Client: Which surface of the target does this minibinder cover?

Consultant: The target is bacterial small ribosomal subunit protein bS16. The binder lies across one helix and the neighboring strands and loops, where hydrophobic side chains sit among lysines and arginines. All structures and binding outcomes here come from computation, not measurement.

Client: Here is the target: MVKIRLRRMGAKKRPFYRIVVADARSPRDGRFIEEVGYYNPMGSKDVKIDSEKAKKWLSTGAQPTEVVKSLFKKNGIME

And here is the 77-residue starting binder: SEEERAMAKLERILGSLSPDEQKAFQERLDNGMSKEDIIVHAQNPEAREMLMSILAGNPGARLQREVLAKIFEKLNQ

Computed backbone of the complex, before any changes:
Amino acid sequence: MVKIRLRRMGAKKRPFYRIVVADARSPRDGRFIEEVGYYNPMGSKDVKIDSEKAKKWLSTGAQPTEVVKSLFKKNGIME
Amino acid sequence: SEEERAMAKLERILGSLSPDEQKAFQERLDNGMSKEDIIVHAQNPEAREMLMSILAGNPGARLQREVLAKIFEKLNQ
Repeated sequence: MVKIRLRRMGAKKRPFYRIVVADARSPRDGRFIEEVGYYNPMGSKDVKIDSEKAKKWLSTGAQPTEVVKSLFKKNGIME
Repeated sequence: SEEERAMAKLERILGSLSPDEQKAFQERLDNGMSKEDIIVHAQNPEAREMLMSILAGNPGARLQREVLAKIFEKLNQ
């Protein structure tokens, strides 16, 4: 099963996340297929999503995790 | 260490939740946010606020949002 989920980056006390497409069996912070955006809760507090890539993967049946789904809804990728 | 104390506190809080609340939290773990991510968000007011705002925009995540808010409140007591 293919998921769209957060991948933790940055320092231990400075969270930063890439939004990635990955096999559900892969470790969260391990191998992934494609990066489609990021979620930065620190500093500039911004989100960037490549709408074309995100919609493409959703159309193939990739399953967003609940936080990613919420990000997609907030950013007009999903209803 | 400080991280170990925070994790122990989170575990105690999780153990006090109702079965439905525990299920909602487990779904969050299965959705790619670890206990460590929860603690880091709890320790950073801006990050905490941003995550709560993101979840508020998704009616389907209401229980998860409410459980997370409870966890954040208890962690900062």

The first step is N44Y, at a binder loop residue resting against target M42. How does it rate?

Consultant: Neutral for predicted binding, most likely. Tyrosine keeps the M42 contact and adds a hydrogen bond to the backbone of target K13, without evident benefit. The starting design remains the running best.

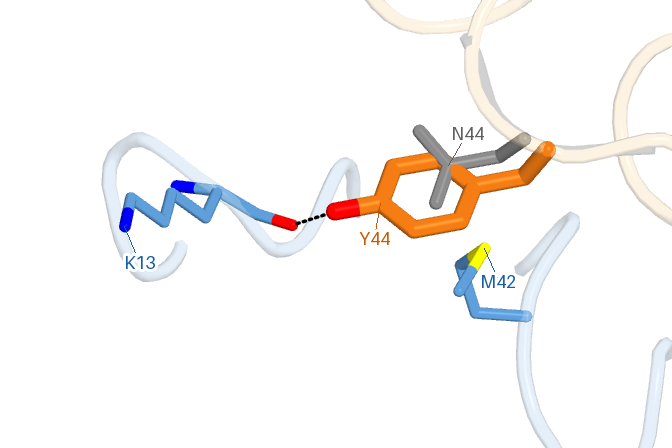
N44Y beside target K13 and M42, with the old side chain gray, the new one orange and target residues blue. Only one of the repeated predictions is pictured each time, with dashes for its possible hydrogen bonds; the discussion ignores those that don't recur across predictions.

Client: Binder E46, in helix 4, lies against target K45. Does the E46L variant hold on more tightly?

Consultant: Seemingly not; its predicted grip loosens sharply. No reliable placement emerges for this variant, so its contacts are unknown. Losing a negative charge beside a lysine may be the cause.

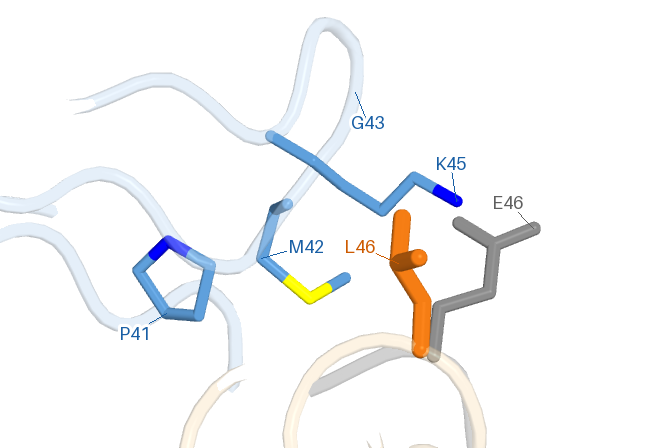
E46L laid onto the earlier design's pose, with target P41, M42, G43 and K45.

Client: Binder V40, in helix 3, touches target P15. Would V40E bind any differently from the running best?

Consultant: No, essentially no differently, as modelled. Glutamate forms a salt bridge with target R8 and a hydrogen bond to the backbone of target K13. These may only repay the lost proline contact and the cost of stripping water from a charge.

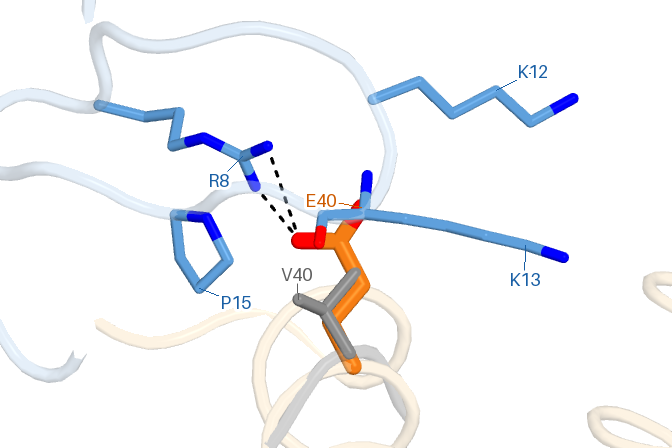
V40E with target R8, K12, K13 and P15.

Client: Rate A61T, at a binder loop position that meets target E66.

Consultant: Most likely neutral, by prediction. Threonine meets the same glutamate, and its hydroxyl finds no new partner on the target.

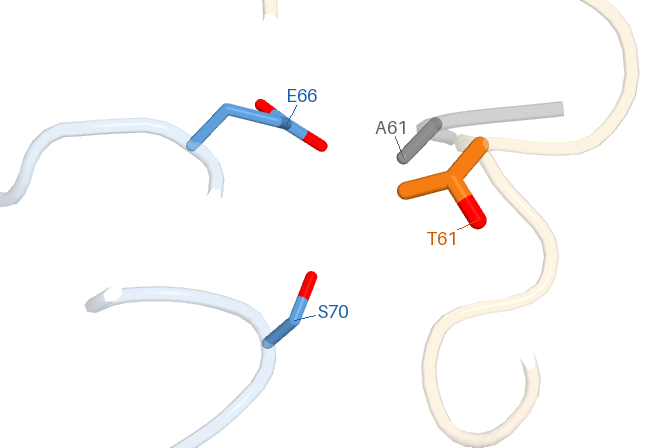
A61T near target E66 and S70.

Client: Binder N58, also in a loop, sits against target S70 and K73 and hydrogen-bonds to both. Does N58K tighten the hold?

Consultant: Apparently not; the computed hold weakens. Both hydrogen bonds disappear, and binder A61 leaves target E66. The new lysine lies close to target K73, so repulsion between positive charges probably contributes.

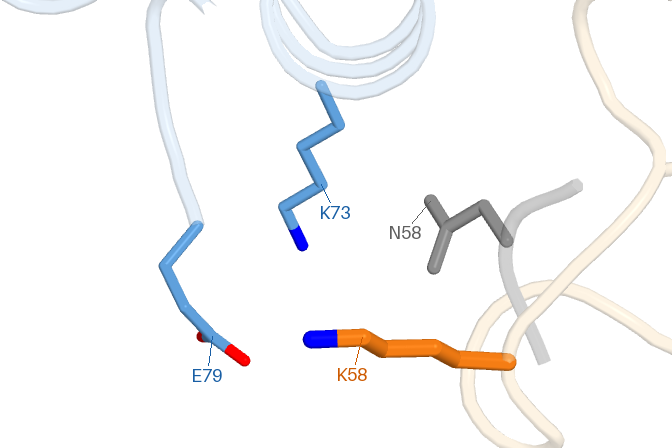
N58K with target K73 and E79, the old binder laid onto the new pose.

Client: In helix 2, binder N31 touches target T65 and E66, hydrogen-bonding to T65 through its own backbone and also to the backbone of E66. Would N31R change binding?

Consultant: No appreciable change is predicted. Arginine retains the T65 interactions and gives up those with E66, which suggests that asparagine's side chain contributes little here.

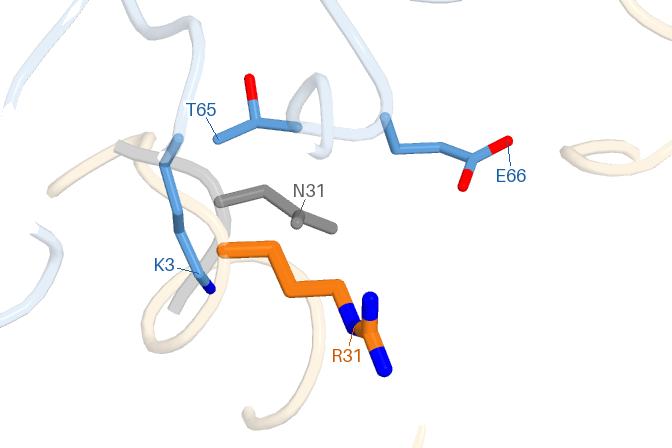
N31R with target K3, T65 and E66.

Client: Binder E2, in helix 1, only grazes target K13. How do you rate E2G?

Consultant: The expected effect is neutral. Glycine makes no lasting target contact, and binder M50 loses touch with target P41. Position 2 seems too peripheral to matter much.

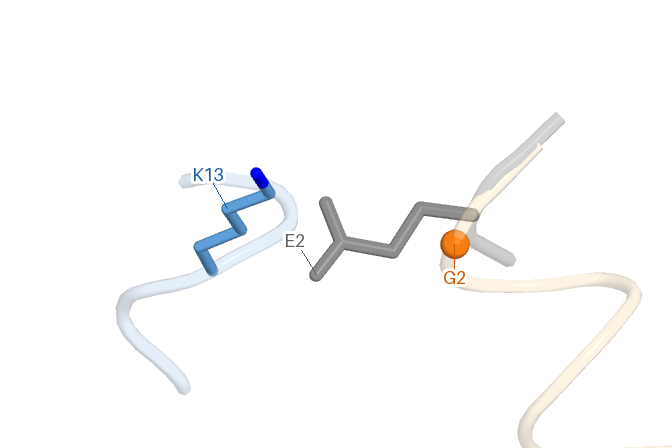
E2G near target K13.

Client: Binder G57, at the end of helix 4, has no consistent contact with the target. Does G57A grip more tightly?

Consultant: Seemingly yes, in the predictions. The added methyl group rests against target K74, whose long side chain offers a nonpolar surface. Alanine also favors a helix more than glycine does, which may help. G57A is carried forward in the running best.

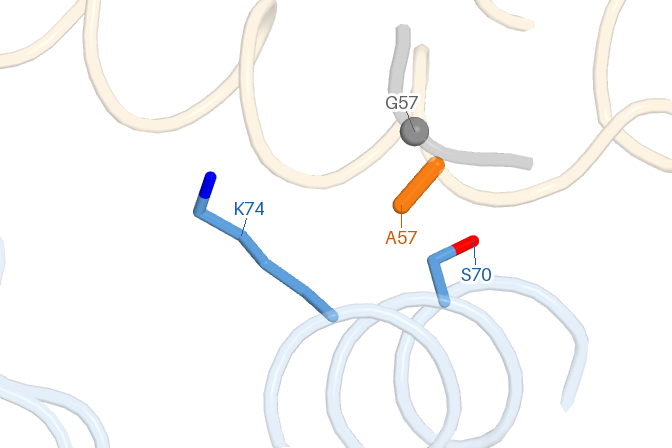
G57A with target S70 and K74.

Client: Binder I54, in the same helix, nestles among target Y39, S70 and L71. Would I54L bind differently?

Consultant: Yes, far more weakly, as computed. Leucine still reaches Y39 and L71, and its backbone hydrogen-bonds to S70, but binder M50 loses target D46 and binder A57 loses target K74. The two side chains are the same size, so moving the branch point probably disturbs how the helix seats.

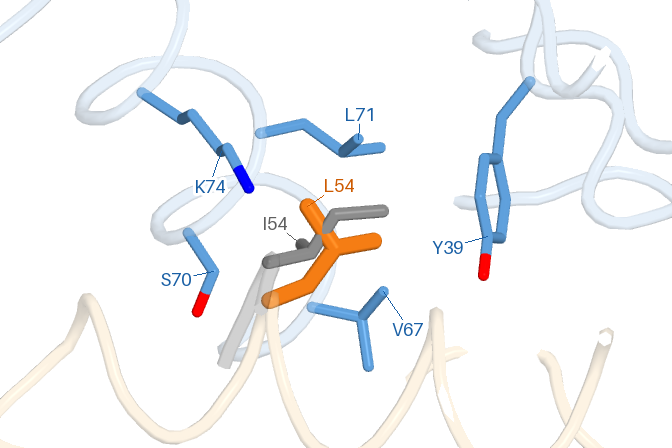
I54L among target Y39, V67, S70, L71 and K74.

Client: In the running best, binder N31 now just brushes target T65. Rate the substitution N31A.

Consultant: Beneficial for predicted binding, most likely. Alanine settles against target V67. A compact nonpolar group plausibly suits that valine better than either asparagine or arginine does. N31A joins G57A in the running best.

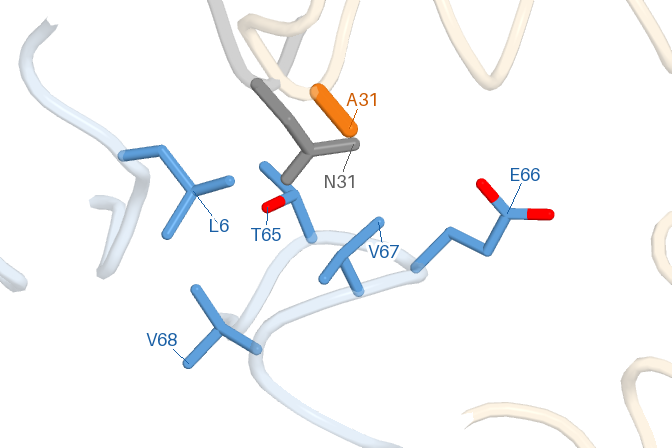
N31A with target L6, T65, E66, V67 and V68.

Client: Binder N58 still hydrogen-bonds to target S70 and K73. Does N58F hold the target more firmly?

Consultant: It seems not; the modelled grip is much looser. The ring lies against target K69, S70 and K73 but cannot replace the hydrogen bonds. As with lysine, losing that polar pairing appears costly.

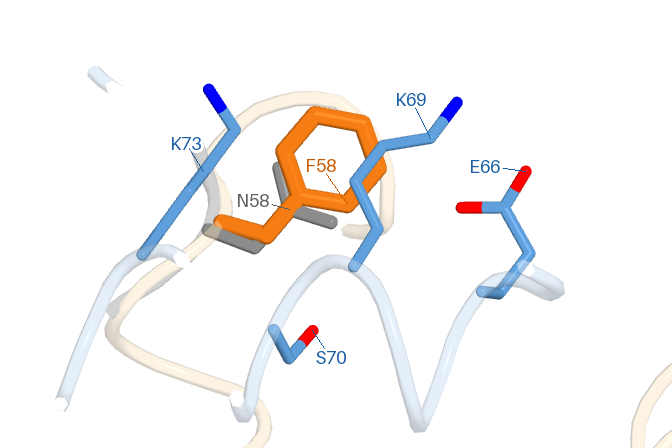
N58F with target E66, K69, S70 and K73.

Client: The binder's own R28, in helix 2, forms a salt bridge with target E66. Would R28F make a difference?

Consultant: Yes, stronger binding is predicted. Phenylalanine trades the salt bridge for contact with target V67. Binder A31 also gains a backbone-to-backbone hydrogen bond with target L6 and touches target T65, while binder D37 meets target P15. Covering the valine may let this whole region sit more snugly. R28F is kept in the running best.

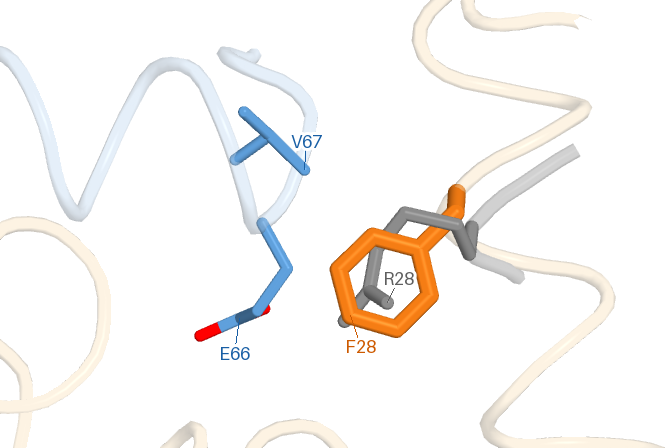
Binder R28F with target E66 and V67.

Client: Binder A31 now has that bond to target L6 and touches target T65 and V67. How does A31Y rate?

Consultant: Very harmful, most likely, to computed binding. Tyrosine leans on target R5 and T65, and both the L6 bond and the V67 contact vanish. A bulky, rigid ring probably prevents close approach. Arginine may be tolerated in the earlier step because it is flexible and that design has no L6 bond to lose.

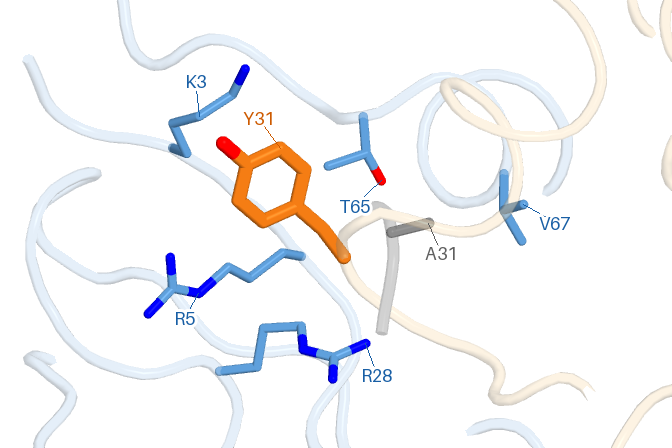
A31Y with the target's K3, R5, R28, T65 and V67.

Client: Binder L55, in helix 4, makes only glancing contact with target S70. Does L55I hold on more tightly?

Consultant: Seemingly not; its predicted grip stays similar. Isoleucine merely skims target V67 and S70, perhaps too lightly for its shape to matter. Elsewhere, binder E27 gains contact with target E66, while binder S53 loses its hydrogen bond to target K74.

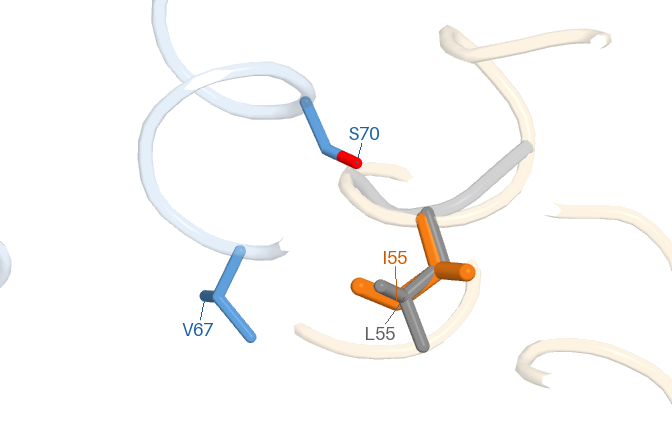
L55I near target V67 and S70.

Client: In the running best, binder V40 touches target K13, P15 and M42. Would V40I bind any differently?

Consultant: No, the expected binding is essentially the same. Isoleucine keeps K13 and P15 but not M42, so the extra carbon seems to find nothing useful to fill.

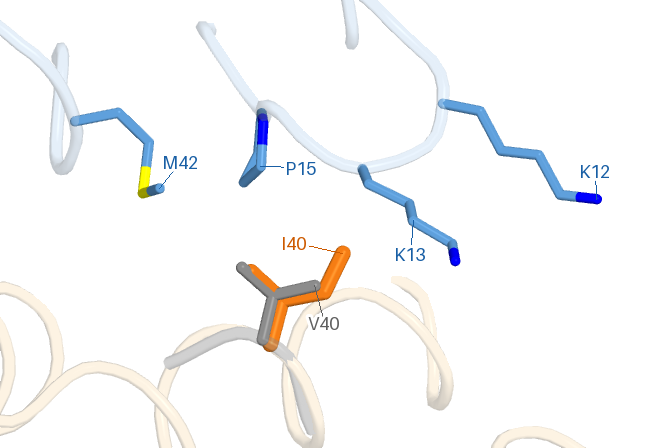
V40I with target K12, K13, P15 and M42.

Client: Binder H41, in helix 3, hydrogen-bonds to target Y39 and rests on target P41. Rate H41Y.

Consultant: Probably neutral, going by the predictions. Tyrosine reproduces both interactions, suggesting that either polar aromatic ring can do this job.

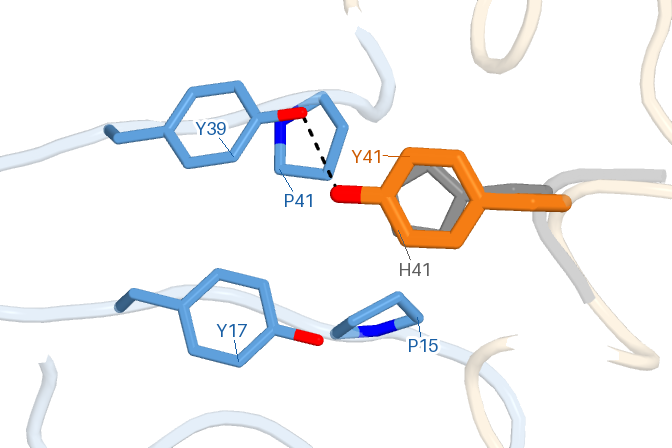
H41Y with target P15, Y17, Y39 and P41.

Client: Binder N58 now hydrogen-bonds to target E66 as well as S70 and K73. Does N58D grip more tightly?

Consultant: Apparently not; the computed grip is about the same. Aspartate keeps the S70 hydrogen bond and forms a salt bridge with K73, but brings a negative charge near E66. Binder A31 also loses target T65, and binder S53 its bond to target K74. The gains and losses may cancel, and asparagine stays.

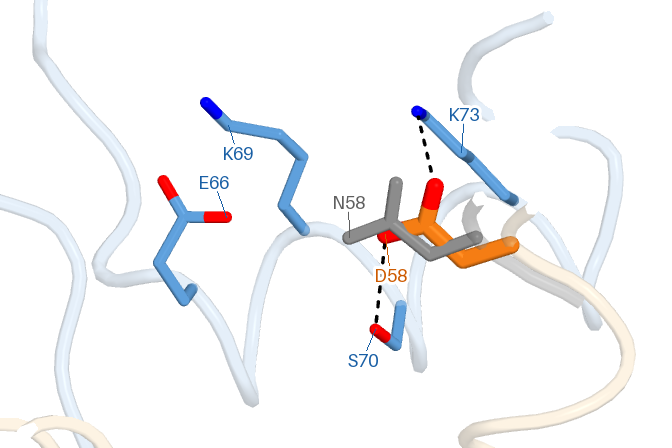
N58D with target E66, K69, S70 and K73.

Client: Which design ranks best overall?

Consultant: The one carrying R28F, A31 in place of N31, and G57A. Its predicted binding is far better than the starting design's, and its interface is modelled with confidence. Its sequence is: SEEERAMAKLERILGSLSPDEQKAFQEFLDAGMSKEDIIVHAQNPEAREMLMSILAANPGARLQREVLAKIFEKLNQ

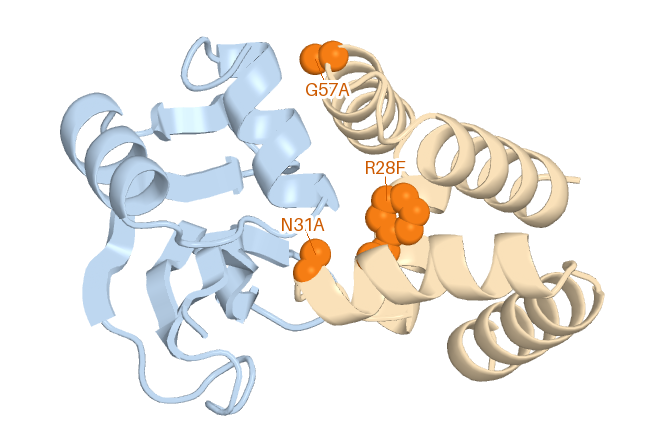
The whole final complex, with the target pale blue, the binder pale orange and the side chains changed by R28F, N31A and G57A as orange spheres.

Client: So what does this target want from a binder?

Consultant: The predictions favor well-fitted nonpolar contacts along the target helix: phenylalanine at binder position 28 and alanine at 31 against target V67, and alanine at 57 against target K74. They favor isoleucine at 54, against target Y39 and L71, and a short hydrogen-bonding side chain at 58, asparagine or aspartate, facing target S70 and K73. Glutamate at 46, which pairs with target K45 in the best design, is also worth keeping.

Binder D37 pairs with target R8 and hydrogen-bonds to target Y17, and binder M50 covers target Y39, though no substitution tests either. Binder positions 2, 40, 41, 44, 55 and 61 accept the replacements tried without clear gain.

The predictions argue against a bulky ring at 31, leucine at 46 or 54, and lysine or phenylalanine at 58. Hydrophobic groups appear to help where their shape fits, and to hurt where they crowd a close backbone contact or displace the polar pairings at 46 and 58.